# Side-chain changes in a nanobody against the zebrafish C16orf89 homolog

A site built from helices and loops, where hydrophobic side chains lie among charged groups and exposed backbone, poses a mixed chemical problem. A binder has to cover the greasy surface while compensating the polar groups it takes out of water. A nanobody (VHH) faced such a site on the UPF0764 protein C16orf89 homolog of Danio rerio.

Target: DVIDNILMSLSKGITYFDMQGSNINLDGVVGYIILQAQLREATRTWPHSDFLSLSQRAAAISMLKRLSKSLSTAASTLQETDPKYFKEFEPILDSSFWSLPGEWSSTDPSLVYTSVRAMECYDEHMSDKCMTFLLGTWKDNGTPCIVTKTCRDTMTQFGCPHYSLSHQLLYFMIGTMKGCSKMLKGDLRLSRVNITVGHYKRIFCSNMMKSNQDIFKNSLTGQMQDIFIENILLCGLVGFSDFYKLDWLQSILTWQDQEAGCFGKEEDISHIFEEFLDAPHKRVKRREKTLTDGCSSHMTGVAVSALGGFLNFYLSEQDITKRPII

Starting nanobody: DVQLVESGGGLVQPGGSLRLSCAASGFTFSSYSVGWFRQAPGKEREFIGAISGSGDGRFYAVEEKGRFTISRDNSKNTLYLQMNSLRPEDTAVYYCAKADRWPFSDESSYDYWGQGTLVTVSS

Folding the sequences together gives this model.
């Protein structure tokens, strides 16, 4: 039932990508890359064995084949239309780059910041640059796993809101997936506390959880929907399964344009054009590409990959091979 | 009323071990980080470590060299400090505290403190 609803939504999202993939920017395509990884894992490990389960797995296999074909075309288009950005982030455009969680954990409300800054702590240019140092793409044949003092200070500071917070987590995720964990351990003198990469991920996701709880209670505008979904995507990929809440899933499903299959096609688009330069999350989204049909490239990407995370979570909860026989 | 009561202090020989306990009441223990500090005679109070509400996040001062282990039992509303390989310089009053904010190494991050328990390391 829940699995069927997720699969129906993903099918619509993949159909959208089939039609519009050449117009979706790199940030959106990464979402579909992550979905590819999630579908590959789901189809490999699908628990069974009743008739419904076999039908669901077959649908997922079909979607994976469609998605893989469309991703090849989208990657070629990105290489042509945005060659510098493509070259900088090409390693994450491979689904094998993205590790999926092997076990589940929960966030910790005792790690929530007492105060959060009103403005984003840094812009996308800073975070992109720091990530290229991890990826080794900061120049032709660059050395990977470089952690500069500026990047360490930026990515370890506490109290950042919204996108600067989620990108701090993403920085550590990319570093871990690239194999940079040893270099990510830093000089902890500034904090005077021994803090591990795992500590940072838990602190950031505990605050992303608090932010999502506040957003869900108070306002689910189009702009806040994007960061709400991004937090689910990223923290779910790290393994924080308390983000996979049924009422949050239901909200995401209602935000999908049923005809187009995309996300972000709402009246809030006009508010985004009128709120230029003032809102912190609007500045973090300056790479956002609003398509001619009104869809958001970024929101569509994070939504399909977040839904892929929900799929893998609920499938893992049904996997009886992981339960002890009593 | 929030209360934090340390116990388990006393006299111990160098190289010995001691386990301190901190009984908490008056708040939802599992919702808050809690920490250990100590103050040696004539010195400023120094951070030892803190533990997150779930117990999964353990944070230690960089000066801590692995001799101390922080734990909690949320079913008993109790924070623990296991101290091994004790040295005379570990002689101090040990305090537990309830964290209200970041950073855990700053005393200003804690809104409630225990009265302390004396640990003396001497032959």
């Amino acid at each position: 039932d829940v699995i069927d609803n997720i699969l129906m939504s993903l099918s619509k999202g993949i159909t959208y990508f089939d039609m519009q993939g050449s117009n979706i920017n790199l940030d959106g395509v990464v979402g579909y890359i992550i979905l590819q990884a999630q579908l590959r894992e789901a189809t490999r490990t699908w628990p069974h064995s009743d008739f419904l389960s076999l039908s669901q797995r077959a649908a997922a296999i079909s979607m994976l084949k469609r998605l893989s074909k469309s991703l090849s075309t989208a990657a070629s288009t990105l290489q042509e239309t945005d060659p510098k950005y493509f070259k900088e982030f090409e390693p994450i455009l491979d689904s094998s780059f993205w590790s999926l969680p092997g076990e589940w954990s929960s966030t910790d409300p005792s790690l929530v910041y007492t105060s959060v800054r009103a403005m984003e702590c840094y812009d996308e240019h800073m975070s992109d640059k720091c990530m290229t140092f991890l990826l080794g793409t900061w120049k032709d044949n660059g050395t990977p796993c470089i952690v500069t003092k500026t990047c360490r200070d930026t990515m370890t500071q506490f109290g950042c809101p919204h996108y600067s917070l989620s990108h701090q987590l993403l920085y550590f995720m990319i570093g871990t997936m690239k194999g940079c964990s040893k270099m990510l351990k830093g000089d902890l003198r500034l904090s005077r506390v021994n803090i591990t990469v795992g500590h940072y991920k838990r602190i950031f996701c505990s605050n992303m959880m608090k932010s999502n709880q506040d957003i869900f209670k108070n306002s689910l505008t189009g702009q806040m929907q994007d960061i709400f979904i991004e937090n689910i995507l990223l923290c779910g990929l790290v393994g924080f399964s308390d983000f996979y809440k049924l009422d949050w899933l239901q909200s995401i499903l209602t935000w999908q344009d049923q005809e187009a299959g995309c996300f972000g096609k709402e009246e809030d688009i006009s508010h985004i054009f009128e709120e230029f330069l003032d809102a912190p999350h609007k500045r973090v989204k300056r790479r956002e590409k609003t398509l001619t049909d009104g869809c958001s490239s970024h929101m569509t990407g994070v939504a399909v990959s977040a839904l892929g995370g929900f799929l893998n979570f609920y499938l893992s909860e049904q996997d009886i091979t992981k339960r002890p026989i009593i | 009323d929030v209360q934090l009561v340390e116990s388990g202090g006393g006299l111990v020989q160098p190289g010995g071990s001691l386990r301190l306990s901190c009984a908490a009441s008056g708040f939802t223990f599992s919702s808050y980080s809690v920490g250990w500090f100590r103050q040696a005679p004539g010195k400023e109070r120094e951070f030892i470590g803190a533990i997150s509400g779930s117990g999964d996040g353990r944070f230690y001062a960089v000066e801590e060299k692995g001799r101390f282990t922080i734990s909690r039992d949320n079913s008993k509303n109790t924070l623990y400090l296991q101290m091994n390989s004790l040295r005379p310089e570990d002689t101090a009053v040990y305090y537990c505290a309830k964290a209200d904010r970041w950073p855990f190494s700053d005393e200003s991050s804690y809104d409630y403190w225990g009265q302390g328990t004396l640990v003396t390391v001497s032959s």

All structures were modelled and all binding effects predicted from them, with nothing measured. Numbering runs sequentially along each chain and follows no antibody scheme. Each variant was compared with its parent, the best design up to that point.

## 1. S33T

In the binder's CDR1, S33 hydrogen-bonded to the side chain and backbone of target S110. The S33T variant brought no real gain or loss in predicted binding, and the parent stayed. Threonine made the same bonds, which suggested that its extra methyl group was simply tolerated.

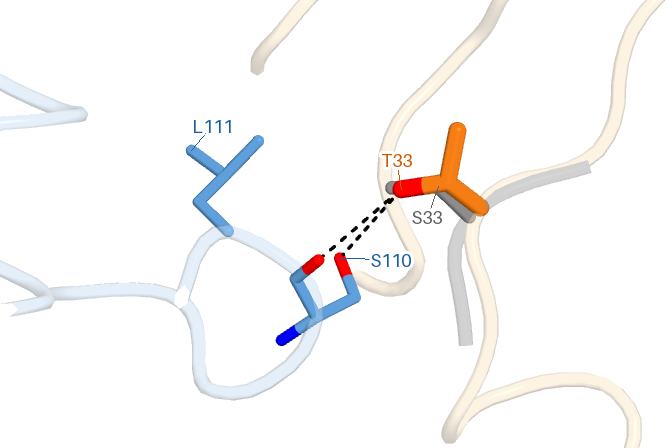
S33T beside target S110 and L111, with the old side chain gray, the new one orange and target residues blue. Only one of the repeated predictions is pictured each time, with dashes for its possible hydrogen bonds; the description keeps to bonds found in a majority of the models.

## 2. R101S

R101, in CDR3, rested against target T114. With R101S, interaction with the target was predicted to be strongly disfavoured, and the change was dropped. The variant could not be placed reliably on the target, so there were no new contacts to explain the loss.

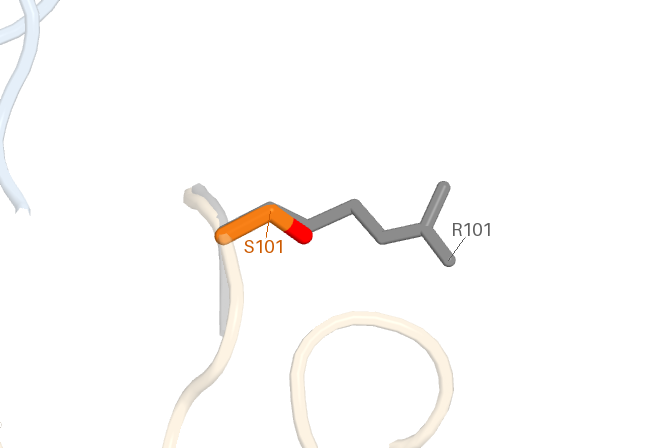
R101S, with the parent laid onto the variant's pose.

## 3. S33A

S33A removed the hydroxyl through which binder S33 bonded to target S110. In the prediction, this variant performed better than the parent and replaced it. Alanine only grazed S110. The hydrogen bonds were evidently dispensable, perhaps because they did not repay the cost of stripping water from a hydroxyl, whether serine's or threonine's.

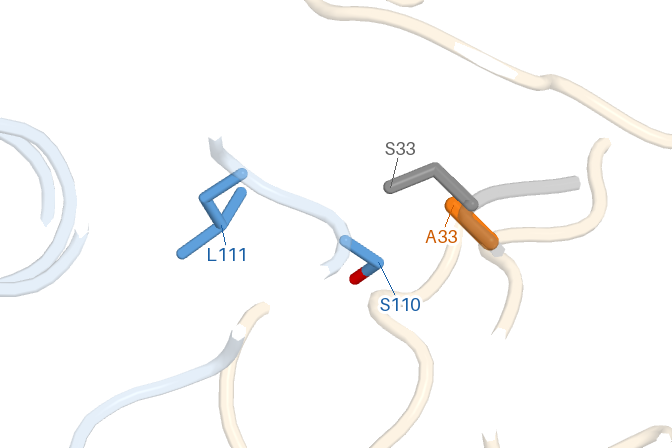
S33A beside target S110 and L111.

## 4. W102Y

W102 in CDR3 nestled among target L111, Y113, F158, I195 and I203, while its backbone bonded to target V112 and T114. Given W102Y, the binder was expected to bind far worse, so tryptophan stayed. No trustworthy bound arrangement emerged. Although also aromatic, tyrosine is smaller and ends in a hydroxyl, and it probably could not fill this hydrophobic patch as the indole did.

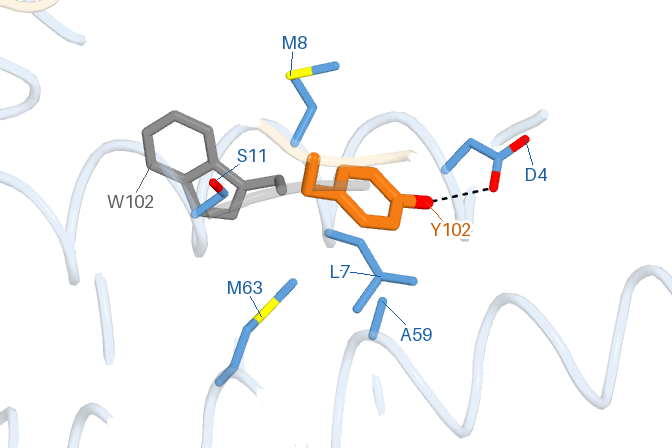
W102Y, with the parent laid onto the variant's pose, near target D4, L7, M8, S11, A59 and M63.

## 5. R58H

R58 in CDR2 used its backbone to hydrogen-bond to target H199. The R58H variant showed poorer predicted binding and was set aside. Histidine kept that bond, and binder R101 gained one to target T114. However, binder D56 lost its packing and salt bridge with target R202, and binder G53 lost its bond to target D108. Histidine may therefore have unsettled the surrounding loop.

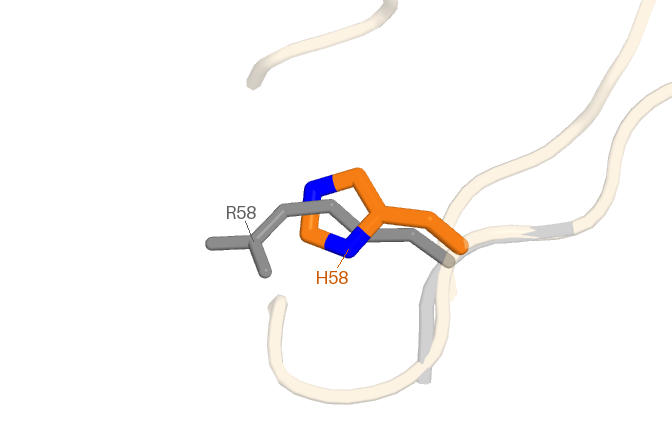
R58H in the binder's CDR2.

## 6. D100T

D100 in CDR3 had no lasting contact with the target. The binder bearing D100T slightly outperformed the parent in the prediction and was carried forward. Threonine made no steady contact either, so the contacts did not explain this small gain. An indirect effect of removing the charge was one possibility.

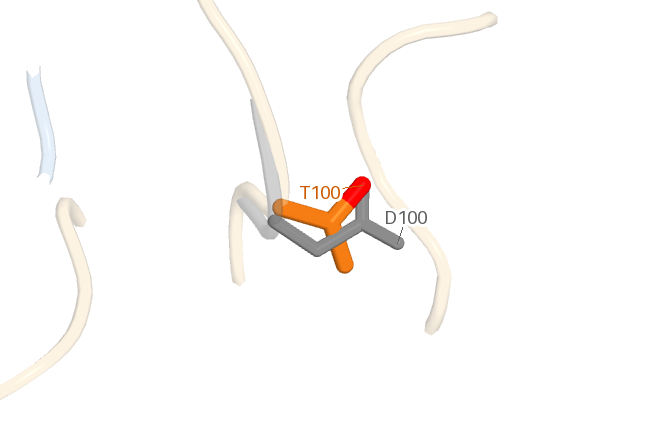
D100T in the binder's CDR3.

## 7. R101G

R101G removed the whole binder side chain that leaned on target T114. The variant was a keeper, predicted to bind far better, and became the parent. Glycine only brushed target S110, V112 and T114. Small size alone was an unlikely reason, since serine had fared badly here, albeit in an earlier parent. Glycine's unusual backbone freedom may have helped neighbouring W102 settle against the target.

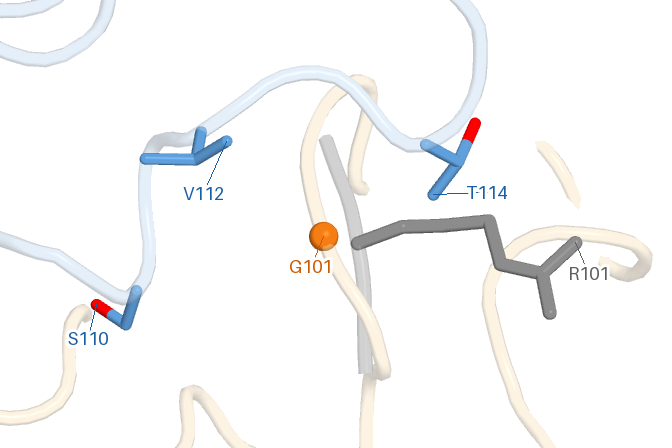
R101G beside target S110, V112 and T114.

## 8. F59Y and S105H

F59 in CDR2 lay against target L111, H199 and I203, while S105 in CDR3 just reached target V193. With F59Y and S105H together, predicted binding was essentially unaffected, and neither was kept. Histidine made fuller contact with V193, but tyrosine held only L111 and H199, and binder V62 lost its packing against target R192. The changes may have offset each other, or each may have mattered little.

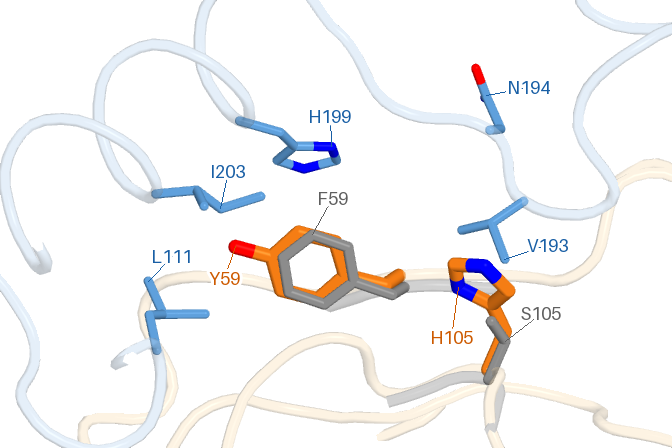
F59Y and S105H with target L111, V193, N194, H199 and I203.

## 9. S52I and S109Q

Binder S52, in CDR2, hydrogen-bonded to target D108 and touched target L111, while binder S109, in CDR3, skimmed target T114. The variant with S52I and S109Q was predicted to perform far worse than the parent and was discarded. It docked differently, with I52 against target S76 and Q109 faintly touching target Q36, R40 and S68. Isoleucine's side chain cannot hydrogen-bond to aspartate, which made S52I a plausible cause, but neither change was tested alone.

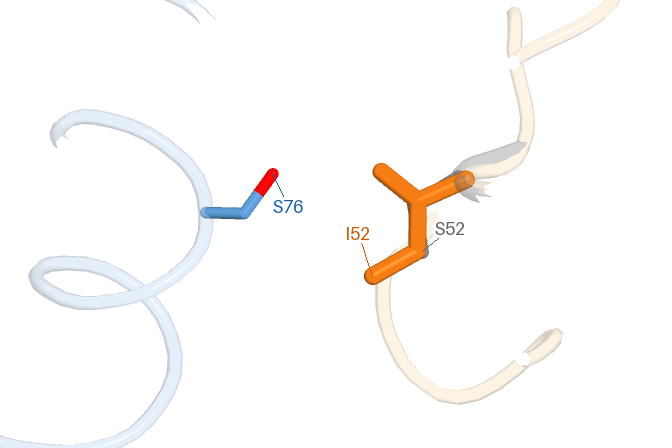
S52I near target S76, with the parent laid onto the variant's pose.

## 10. S31W and S105W

Binder S31, in CDR1, and S105 made only glancing contact with target S110 and V193, respectively. Given S31W and S105W, the binder was expected to bind much as before, and the parent stayed. W31 still hardly reached S110, whereas W105 spread across target F158, S191, V193 and I195. The added packing brought no net benefit, possibly because accommodating the bulky rings carried its own cost.

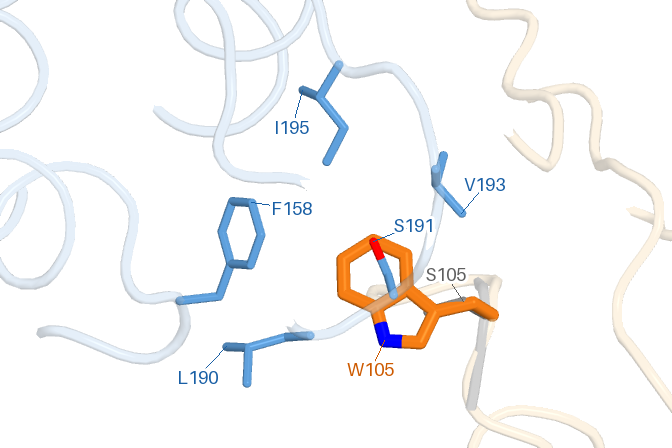
S105W with target F158, L190, S191, V193 and I195.

## 11. G57S and S105Y

G57 in CDR2 had no steady partner on the target, and binder S105 still only grazed target V193. The variant with G57S and S105Y showed better predicted binding, and both changes were carried forward. S57 lightly touched target L111, H199 and R202, while Y105 settled against target S191 and V193. Tyrosine may have suited this partly polar surface, and serine may have steadied CDR2, but the credit could not be divided.

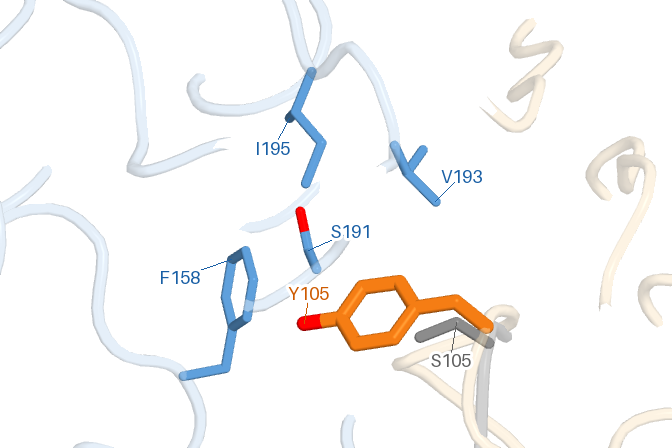
S105Y with target F158, S191, V193 and I195.

## 12. D56Q and G101Q

In this parent, binder D56 only brushed target R202, and binder G101 skimmed target S110, V112 and T114. The binder bearing D56Q and G101Q was predicted to perform like the parent, which was retained. Q56 lay against R202, and Q101 packed and hydrogen-bonded with T114, but binder W102 lost its backbone bond to that residue. These effects may have balanced out. At least alongside D56Q, glycine was not the only workable residue at 101.

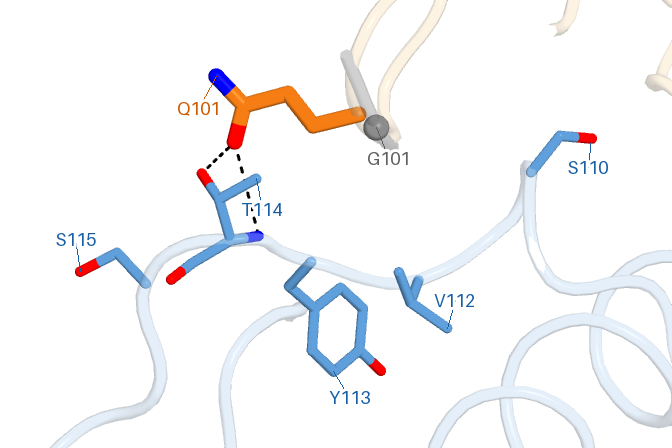
G101Q with target S110, V112, Y113, T114 and S115.

## 13. R58L

R58L removed the charge from the CDR2 residue whose backbone bonded to target H199. The prediction was neither gain nor loss, so arginine stayed. Leucine preserved the bond, although binder S52 and V62 lost packing against target L111 and N194, respectively. Positive charge thus seemed unnecessary here, and histidine's poorer result more likely reflected its particular shape or polarity.

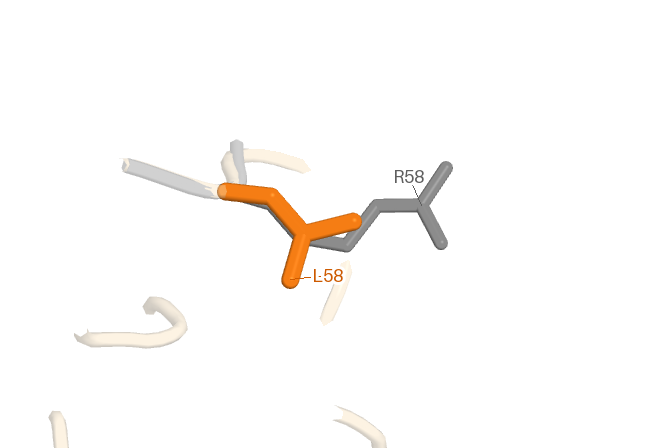
R58L in the binder's CDR2.

## 14. F59S

F59S removed the binder ring that covered target L111, H199 and I203. With this change, interaction was predicted to be strongly disfavoured, and phenylalanine was retained. Serine hydrogen-bonded to H199, and binder W102 and Y105 gained contacts with target H199 and R192, respectively. However, the backbone bonds from binder R58 to target H199 and from binder Y60 to target N194 disappeared, as did binder V62's packing against R192. The ring probably both buried hydrophobic surface and positioned the adjoining backbone, consistent with tyrosine being tolerated alongside S105H.

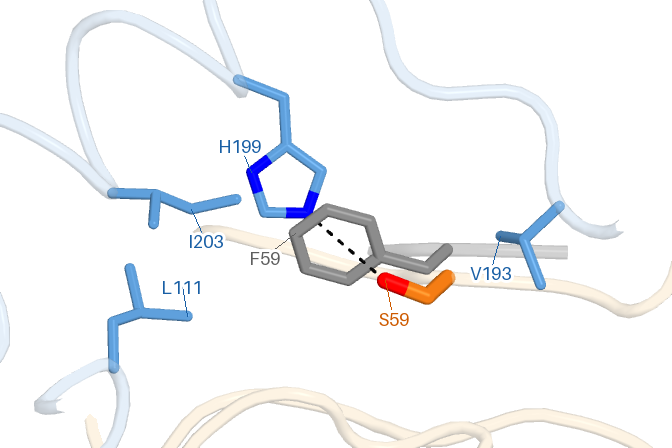
F59S with target L111, V193, H199 and I203.

## The resulting design

The best design overall was variant 11, which carried S33A, G57S, D100T, R101G and S105Y. It was predicted to bind far better than the starting nanobody, and its interface was modelled with confidence.

Final nanobody: DVQLVESGGGLVQPGGSLRLSCAASGFTFSSYAVGWFRQAPGKEREFIGAISGSGDSRFYAVEEKGRFTISRDNSKNTLYLQMNSLRPEDTAVYYCAKATGWPFYDESSYDYWGQGTLVTVSS

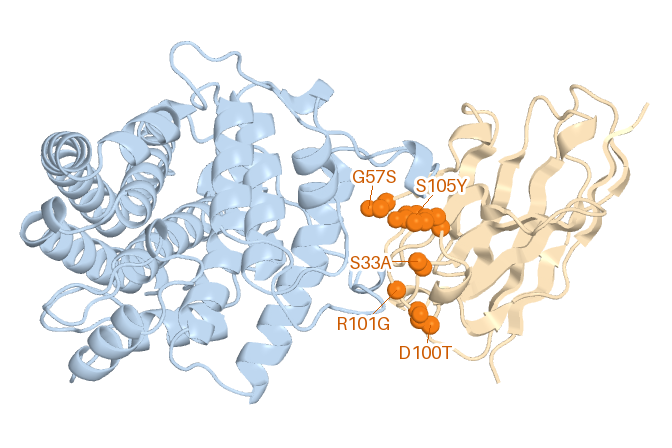
The whole final complex, with the target pale blue, the binder pale orange and side chains that differ from the start as orange spheres.

## What this target wants from a binder

The predictions favoured an aromatic core, with binder W102 against target L111, Y113, F158, I195 and I203, binder F59 against target L111, H199 and I203, and binder F104 against target S110 and L111. Polar contacts surrounded it. Binder S52, G53 and S54 hydrogen-bonded to target D108, framework Y60 and V62 paired with the backbone of target N194 and R192, and framework E63 formed a salt bridge with R192.

Elsewhere in the binder, the predictions favoured alanine at 33, glycine at 101 (or glutamine together with D56Q), serine at 57 combined with tyrosine at 105 and, slightly, threonine at 100. They argued against tyrosine at 102, serine at 59 or 101, histidine at 58, and the pairing of S52I with S109Q. Extra hydrogen bonds or broader packing did not by themselves ensure better predicted binding.